Side-chain changes in an antibody Fv against a protein-tyrosine-phosphatase

The starting design was an antibody Fv, modelled with its heavy and light chain loops against a mostly loop-built patch on a protein-tyrosine-phosphatase from Eubacteriales. Every structure and binding outcome here came from computation, and none was measured.

Target: MLNILFICHGNICRSTMAEFMFRNMVRKAGREKDFLVESAATSREEIGNDIHPGTKKKLQENDVPYERHYARQMSRTDYNKFDYLIGMDDANVRNIIRIAGGDPEKKTAASDN

Starting design: VH: QVQLQQPGTDLVKPGASVKLSCKASGYTFTFDSVHWVKQRPGQGLEWIGNIYTRSDKINQNEKFKNKATLTVDKSSSTAYMHLSSLTSEDSAVYYCAIEDPVDEYWGQGTTLTVSS VL: DIVMTQSQKFMSTSVGDRVSVTCKASQNIRKIVAWYQQKPGQSPKALIYSASTRSSGVPDRFTGSGSGTDFTLTISDVQSEDLTEYFCEQYNKNKHTFGGGTKLEIK

The predicted pose of the binder on its target:
């Protein structure tokens, strides 16, 4: 089983888009039991909020299912729980590494790299 | 080392306004937000609001919407809270606190006394 | 607004004891709770966030637990410096409310 965490600033737009799109791809491939996919924020700005309405609209336009979401901040323990921690930009990756206290296992990457 | 500098005391008259300051050093103003918290003796801690330093986005406790105005001067790394129409109920310690992804730092507080 | 209730204003304990401070939310806030310590004349210090995650530099004797509406800060092996005041805070949807506080006193 491969554990993947997508991370952006608020966890209501980019990281939720990535989570639900990836989950749908895995489902269509019949590989749901091979992956754990979640998303989180680097900040506390949106904690407890659902997917942004604009993000819901884009998911709907692409026929991607989604569910009620509760934005959460990444914790240090997420580094050990997940095999890959994917930031939506370079600033996200820097903050992932700050929250985790380093990246000794080289688990972090930016999605556009 | 992050430090938040707040004036130790401020004494003002009823009906006046005051602008409380919170100056950050040891960081640039690239952290996420600045919070303001009121503490009266015996009433505990009361959140006033926060301001996001890059976007100037403000979230505020409804109780303080007509009392407090939050601003940031990025060039001086200083956050401000303007309190208007002061009464004795506004006499309290006012803390600023900054937040980034990993850390939370508090100023020492400003003791505001509203007295004739 | 979400109300945070700390039903015990004061609690008596002794150095070396285990004590639990409780906090109840007026609605389900999942794990969106922080705990603060405040010594007299000082600003608050963050201890716990996300219900159970210790802030940097906080000793292991401080643990947080709970989910939904019922939350607990547990101090094991109480030290003399721990005999001070503790506040819970909810921060759901960037709206913050504090509990009324619980003062730990020497027995």
């Amino acid at each position: 089983m491969l554990n993947i965490l997508f991370i952006c600033h608020g966890n209501i737009c980019r990281s939720t888009m990535a989570e639900f799109m990836f989950r749908n791809m895995v489902r269509k491939a019949g590989r749901e039991k091979d992956f754990l996919v979640e998303s989180a924020a680097t900040s506390r700005e949106e904690i407890g909020n659902d997917i942004h309405p604009g993000t819901k609209k884009k998911l709907q336009e692409n026929d991607v299912p989604y569910e009620r979401h509760y934005a959460r901040q990444m914790s240090r323990t997420d580094y050990n729980k997940f095999d890959y921690l994917i930031g939506m930009d370079d600033a996200n990756v820097r903050n992932i590494i700050r929250i985790a206290g380093g990246d000794p296992e080289k688990k972090t990457a930016a999605s556009d790299n | 080392q992050v430090q938040l500098q707040q004036p130790g005391t401020d004494l003002v008259k009823p009906g006046a306004s005051v602008k409380l300051s919170c100056k950050a050093s040891g960081y640039t103003f690239t952290f996420d937000s600045v919070h303001w918290v009121k503490q009266r003796p015996g009433q505990g801690l009361e959140w006033i609001g926060n301001i996001y330093t890059r976007s100037d986005k403000i979230n505020q406790n409804e109780k303080f919407k007509n009392k407090a105005t939050l601003t940031v001067d990025k060039s001086s790394s200083t956050a401000y809270m303007h309190l208007s129409s002061l009464t004795s109920e506004d006499s309290a310690v006012y803390y600023c606190a900054i937040e980034d992804p990993v850390d939370e730092y508090w100023g020492q507080g400003t003791t505001l006394t509203v007295s004739s | 607004d979400i109300v945070m209730t700390q039903s015990q204003k004061f609690m008596s304990t002794s150095v070396g004891d285990r004590v639990s401070v409780t906090c109840k939310a007026s609605q389900n806030i999942r794990k969106i709770v922080a705990w603060y310590q405040q010594k007299p004349g000082q600003s608050p210090k963050a201890l716990i966030y996300s219900a159970s995650t210790r802030s940097s530099g906080v000793p292991d004797r401080f643990t947080g637990s709970g989910s939904g509406t019922d939350f607990t800060l547990t101090i094991s092996d109480v030290q003399s410096e721990d005999l001070t005041e503790y506040f819970c805070e909810q921060y759901n949807k960037n709206k913050h409310t504090f509990g009324g506080g619980t003062k730990l006193e020497i027995k």

Numbering runs sequentially along each chain. H: and L: mark the binder's heavy and light chains, and residues without a prefix belong to the target.

CDR-H3 formed salt bridges from H:Glu99 and H:Glu104 to Arg44 and from H:Asp100 to Arg98, while H:Pro101 and H:Val102 lay against the helix carrying Ile99. CDR-H2 met Glu45 and Glu46. The light chain gathered around Ile47 and reached out to Tyr70. Each round was compared with the baseline, meaning the best design up to that point.

Round 1. For H:Y52F, the model said the interface held up about as well as before. H:Tyr52 in CDR-H2 had rested against Glu45, and phenylalanine did the same, while nearby H:Ser55 picked up a hydrogen bond to that glutamate. The tyrosine hydroxyl seemed dispensable, but removing it brought no advantage, so the baseline stayed.

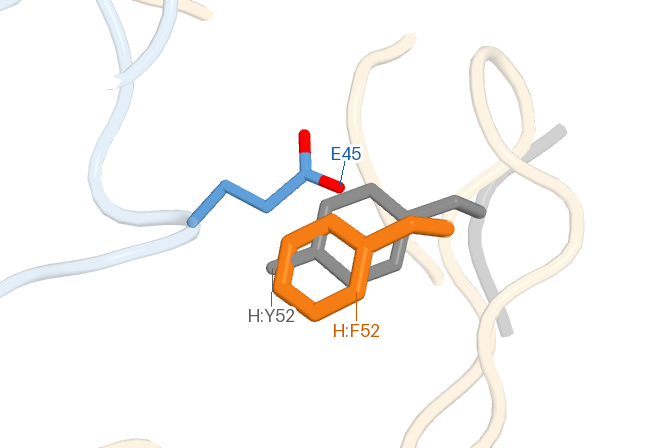
H:Y52F beside Glu45, with the old side chain gray, the new one orange and target residues blue. These views use one predicted model apiece and draw its polar contacts as dashes; the description keeps to bonds found in a majority of the models.

Round 2. Here was the deal with L:N94W: it was predicted to bind far worse. L:Asn94 in CDR-L3 had hydrogen-bonded to the backbone of Glu45, whereas tryptophan found no lasting contact. A small amide can reach a loop's main chain in a way that a bulky indole probably could not. The asparagine was kept.

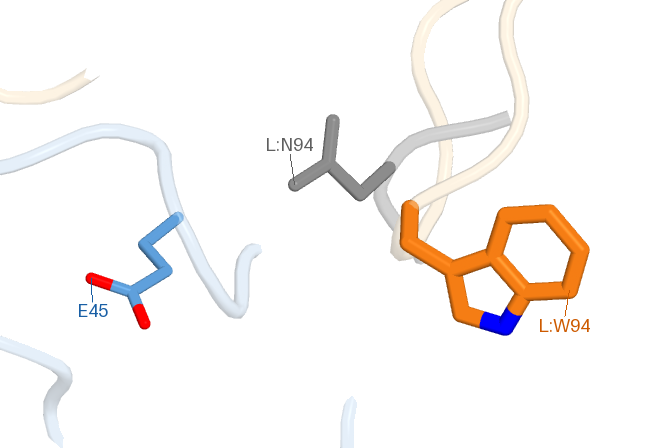
L:N94W shown with Glu45.

Round 3. In this model, L:I32L appeared to leave the binder far worse at binding. L:Ile32 in CDR-L1 had packed against Ile47, and with leucine the complex could not be placed reliably. The two side chains are equally large and similarly greasy, so the branching of isoleucine may have mattered, though there were no trustworthy new contacts to check. It was dropped.

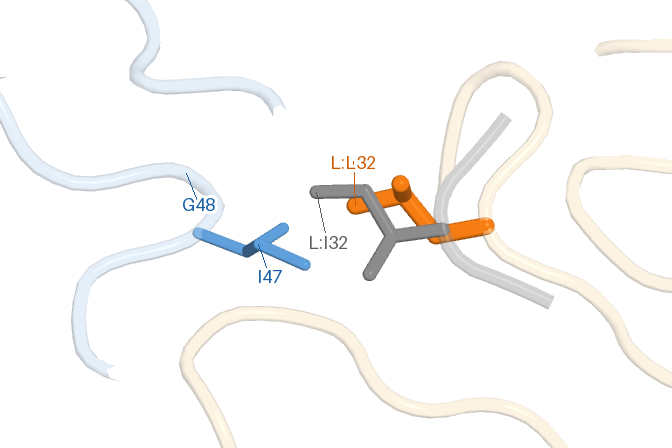
L:I32L shown with Ile47 and Gly48.

Round 4. Owing to L:R30Y, the predicted complex weakened sharply. L:Arg30 in CDR-L1 had lain against Tyr70, and the new tyrosine both packed on that ring and hydrogen-bonded to the residue. That looked like a fair trade, so the contacts did not explain the loss. The arginine stayed.

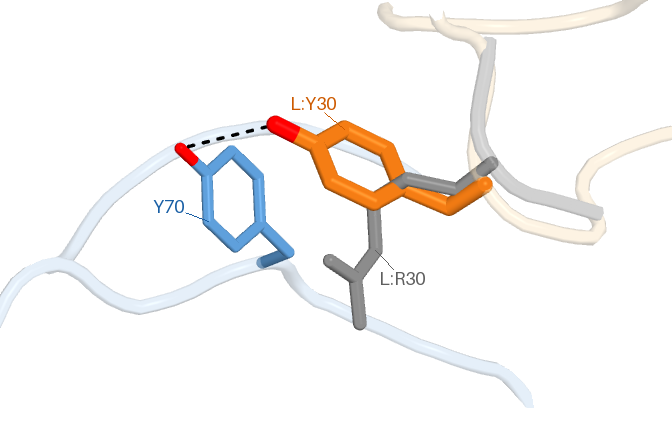
L:R30Y shown with Tyr70.

Round 5. Following L:Y91D, the target was expected to be bound far worse than by the baseline. L:Tyr91 in CDR-L3 had also covered Ile47, and the aspartate variant gave no dependable pose. Swapping a broad ring for a short, charged group probably removed that cover and put a water-loving carboxylate beside a hydrophobic side chain. It was discarded.

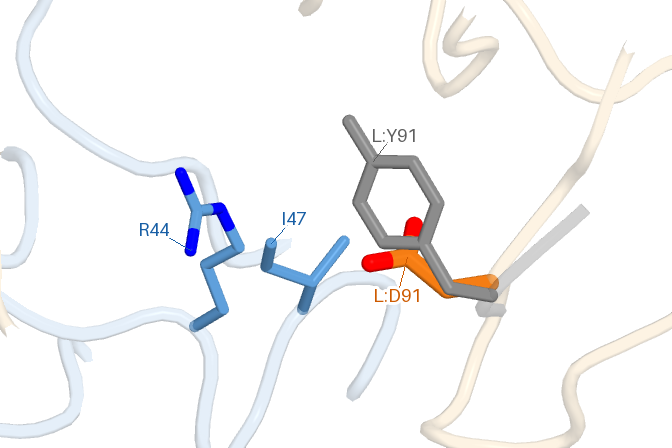
L:Y91D shown with Arg44 and Ile47.

Round 6. For L:R30N, the model said the interface weakened. Asparagine only grazed Tyr70, where arginine had packed against it. Short reach could account for this case but not for the tyrosine in round 4. What both replacements lacked was a long, flexible, positively charged side chain, which can lie favorably across an aromatic ring. L:Arg30 was retained.

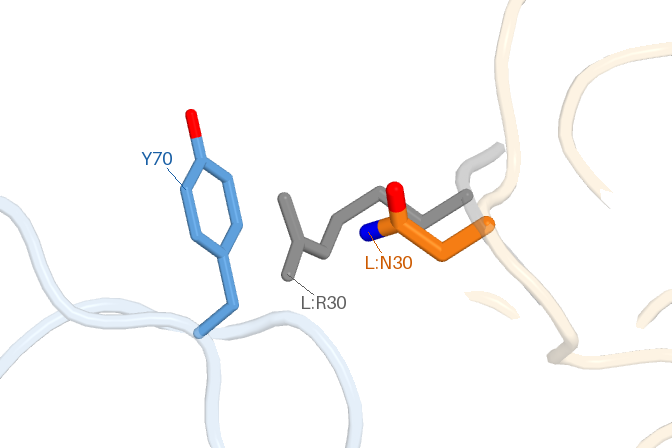
L:R30N shown with Tyr70.

Round 7. The deal with H:P101L was that it bound better in the prediction. H:Pro101 in CDR-H3 had packed against Asn95 and Ile99 and made a backbone hydrogen bond to Gln73. Leucine preserved all of that and also reached Ser43. It likely filled the space between the target's loop and helix more completely than the compact proline ring. This became the baseline.

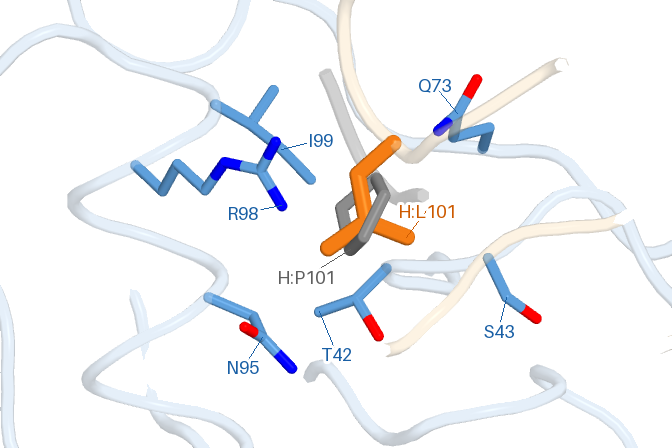
H:P101L among Thr42, Ser43, Gln73, Asn95, Arg98 and Ile99.

Round 8. In this model, H:E99L appeared to make the Fv a poorer binder. H:Glu99 in CDR-H3 had packed on Arg44 and formed a salt bridge with it. The variant adopted a different pose, in which the leucine's backbone hydrogen-bonded to Lys81 instead. In this background the charge pair may have helped hold the orientation. The substitution was not kept.

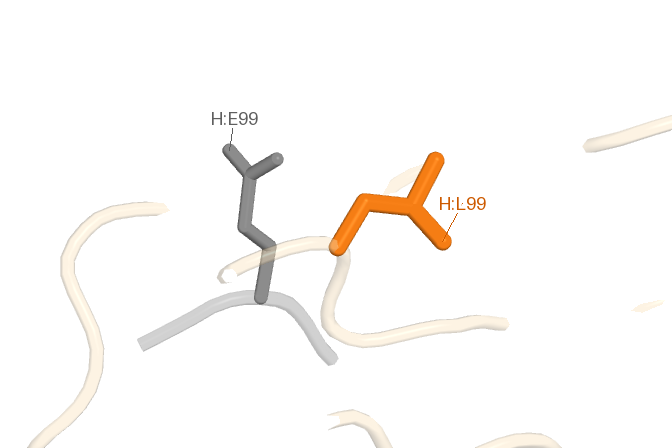
H:E99L, with the old binder laid onto the new pose and no target residue near enough to draw.

Round 9. With H:T30Y and H:L101Y together, the predicted complex weakened greatly, and the pose shifted. H:Thr30 in CDR-H1 had only brushed Arg98, whereas its replacement lay against Ile47 and Tyr70. H:Tyr101 touched Gln73 and Ile99 and made a main-chain hydrogen bond with Arg76, but no longer packed on Ser43 or Asn95. The added bulk may have displaced the Fv, though neither substitution could be blamed individually. Both were dropped.

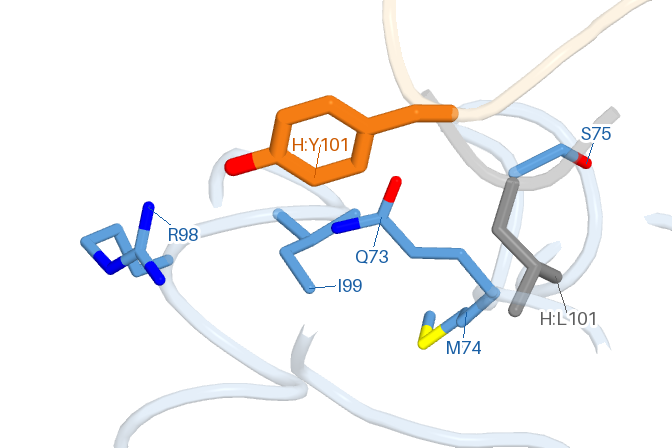
H:L101Y with Gln73, Met74, Ser75, Arg98 and Ile99, the old binder laid onto the new pose.

Round 10. Following H:Y52T, the target was expected to be bound about as well as by the baseline. Threonine still packed against Glu45, so a ring was apparently unnecessary. Elsewhere, H:Arg54 gained packing and a hydrogen bond with His9 and the H:Val102 backbone bonded to Arg44, while H:Lys57 lost its salt bridge to Glu46. These shifts may have cancelled out, and the baseline stood.

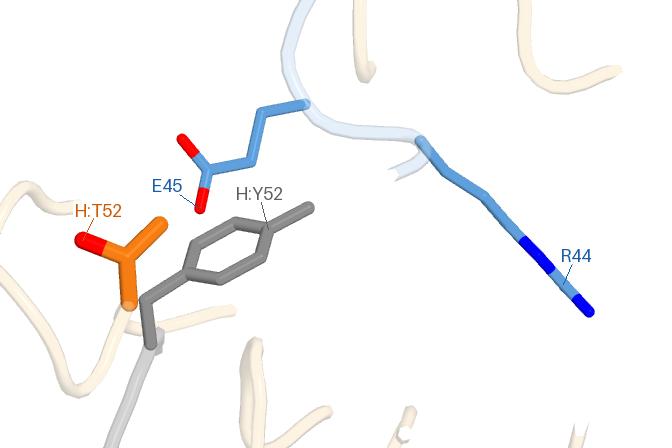
H:Y52T shown with Arg44 and Glu45.

Round 11. For H:F29Y, the model said the interface strengthened. Neither ring at this CDR-H1 position made steady contact with the target, and the differences showed up in CDR-H3. The backbones of H:Leu101 and H:Val102 gained hydrogen bonds to Arg44, H:Val102 packed on Gln73, and H:Glu99 lost its salt bridge to Arg44. The added hydroxyl may have acted indirectly, by changing how the loops settled. This became the baseline.

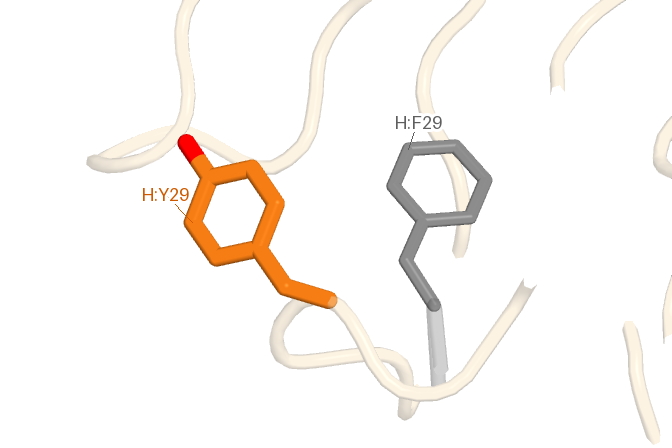
H:F29Y, with no target residue near enough to draw.

Round 12. Here was the deal with H:Y52F on the updated baseline: predicted binding was about the same. Phenylalanine touched Arg44 as well as Glu45, the H:Glu99 salt bridge returned, and L:Asn94 bonded to the Arg44 backbone. In exchange, H:Leu101 lost its backbone bond to Arg44 and H:Val102 came off Gln73. The position again looked tolerant, and tyrosine stayed.

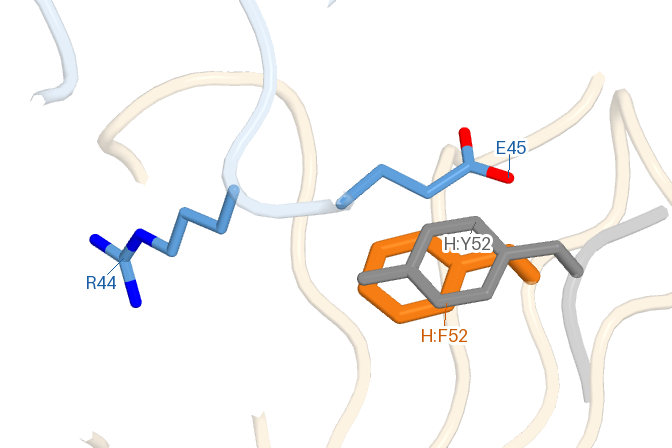
H:Y52F shown with Arg44 and Glu45.

Round 13. In this model, H:D32S with H:D100S appeared to leave the binder far worse off. H:Asp32 in CDR-H1 had only skimmed Ser43, and its serine made no steady contact. H:Asp100 had paired with Arg98, while its serine merely grazed Arg44. H:Phe31 gained packing on His9, but H:Leu101 lost its backbone bond to Arg44. Losing the Arg98 salt bridge was a plausible cause, although the pair did not isolate it. Both aspartates were kept.

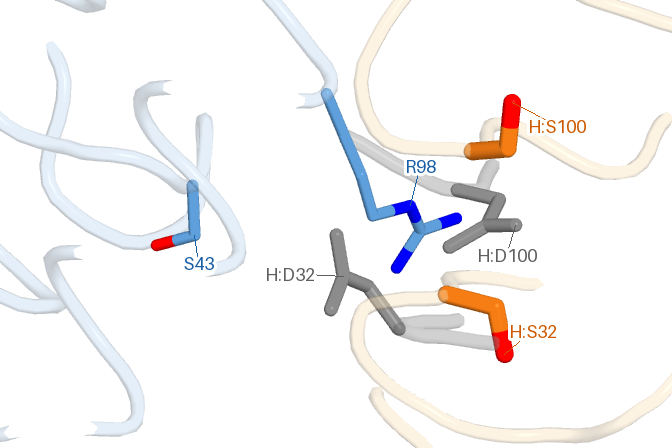
H:D100S and H:D32S shown with Ser43 and Arg98.

Round 14. Owing to H:L101W, the modelled complex weakened. Tryptophan kept the leucine's packing on Thr42, Asn95, Arg98 and Ile99 and its backbone bond to Gln73, and added Ser43, but lost the backbone bond to Arg44. H:Val102 left Gln73, L:Tyr49 and L:Thr53 left Ser75, and H:Arg54 came near the like-charged Arg14. A hydrogen bond from H:Asp32 to Ser43 and a restored H:Glu99 salt bridge did not compensate. The larger ring probably nudged its neighbors out of place, and leucine stayed.

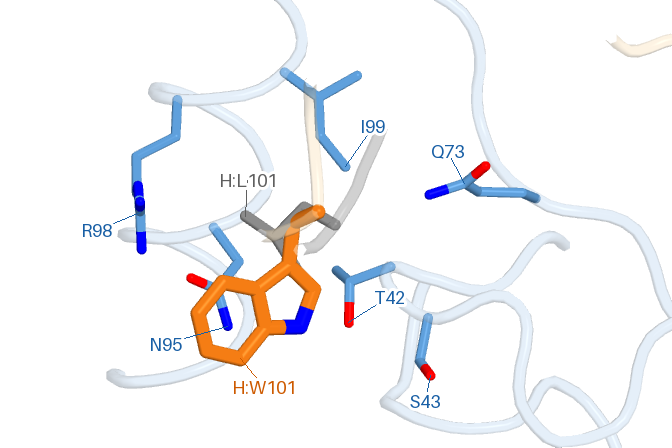
H:L101W among Thr42, Ser43, Gln73, Asn95, Arg98 and Ile99.

Round 15. Following L:N92S, the target was expected to be held less well than by the baseline. Both side chains at this CDR-L3 position made only glancing contact with Ile47 and Gly48, so local contacts offered little explanation. H:Leu101 did lose its backbone bond to Arg44, hinting at an indirect effect on how the Fv sat. The asparagine was retained.

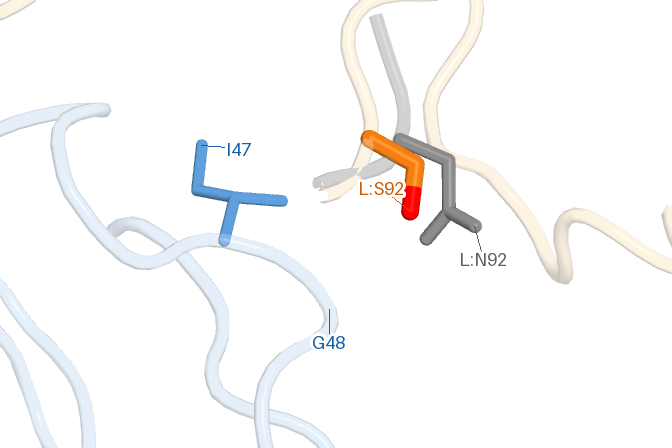
L:N92S shown with Ile47 and Gly48.

Round 16. For H:S55Y plus L:I32F, the model said the interface weakened severely. H:Ser55 in CDR-H2 had hydrogen-bonded to Glu45 and L:Ile32 had packed on Ile47, but with rings at both sites no reliable pose emerged. Either could have caused crowding. Round 3 made L:Ile32 a suspect without clearing the other site, and neither substitution was kept.

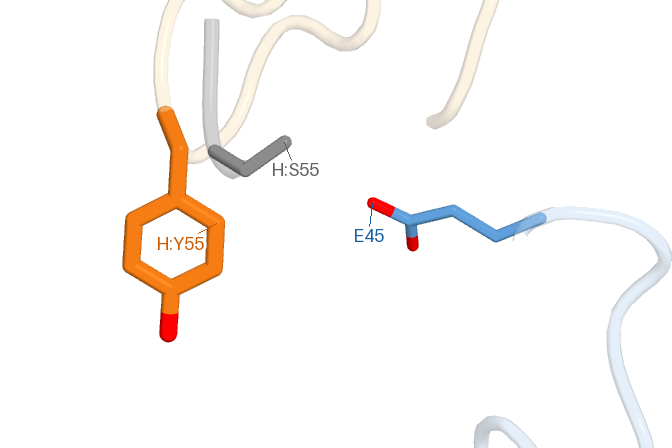
H:S55Y with Glu45, the variant laid onto the earlier design's pose.

Round 17. The deal with H:E99L plus L:T53E was better predicted binding, and both were kept. L:Thr53 in CDR-L2 had only packed on Ser75, whereas the longer glutamate packed against and hydrogen-bonded to both Ser75 and Thr77, whose hydroxyls suit a carboxylate. H:Leu99 packed on Arg44 as the glutamate had. H:Tyr52 and L:Tyr91 also closed on Arg44 and L:Asn94 bonded to its backbone, while that arginine lost its bonds to H:Leu101, H:Val102 and H:Glu104. Unlike in round 8, the baseline already lacked the H:Glu99 salt bridge, so leucine may have cost less. The credit could not be divided between the substitutions.

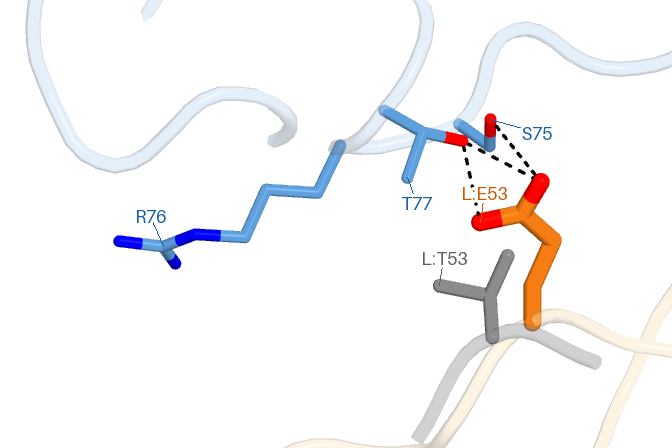
L:T53E shown with Ser75, Arg76 and Thr77.

The round 17 design was the best overall, with a confidently modelled interface and far better predicted binding than the start. It carried H:F29Y, H:E99L, H:P101L and L:T53E, and in this complex H:Tyr29 packed against Arg98.

Final design: VH: QVQLQQPGTDLVKPGASVKLSCKASGYTYTFDSVHWVKQRPGQGLEWIGNIYTRSDKINQNEKFKNKATLTVDKSSSTAYMHLSSLTSEDSAVYYCAILDLVDEYWGQGTTLTVSS VL: DIVMTQSQKFMSTSVGDRVSVTCKASQNIRKIVAWYQQKPGQSPKALIYSASERSSGVPDRFTGSGSGTDFTLTISDVQSEDLTEYFCEQYNKNKHTFGGGTKLEIK

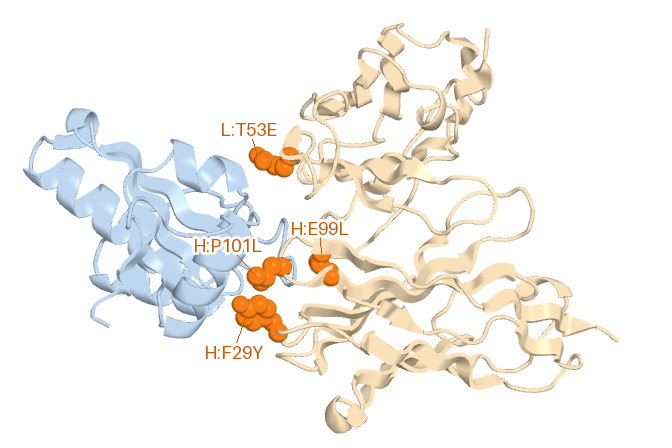
The whole final complex, with the target pale blue, the binder pale orange and side chains that differ from the start as orange spheres.

So what did this target want? On the light chain, the predictions favored L:Ile32 and the L:Tyr91 ring against Ile47, arginine at L:30 against Tyr70, and asparagines at L:92 and L:94, the latter bonding to the target's backbone. Even the conservative changes tried at L:32 and L:92 were predicted to hurt.

On the heavy chain, they favored a mid-sized aliphatic side chain at H:101, between the Thr42 loop and the Ile99 helix, and tyrosine at H:29. An acid at H:100 facing Arg98 looked worth keeping, though it was only removed as part of a pair. Glutamate at L:53, reaching Ser75 and Thr77, and leucine at H:99 were supported only together, with Arg44 held by packing and a bond to its backbone. H:52 accepted tyrosine, phenylalanine or threonine.

The predictions argued against large rings at L:30, L:94 and H:101, an acid in place of L:Tyr91, and removing the H:99 charge on its own while it still paired with Arg44. They also gave little reason to chase a new local contact at the expense of the fit around it.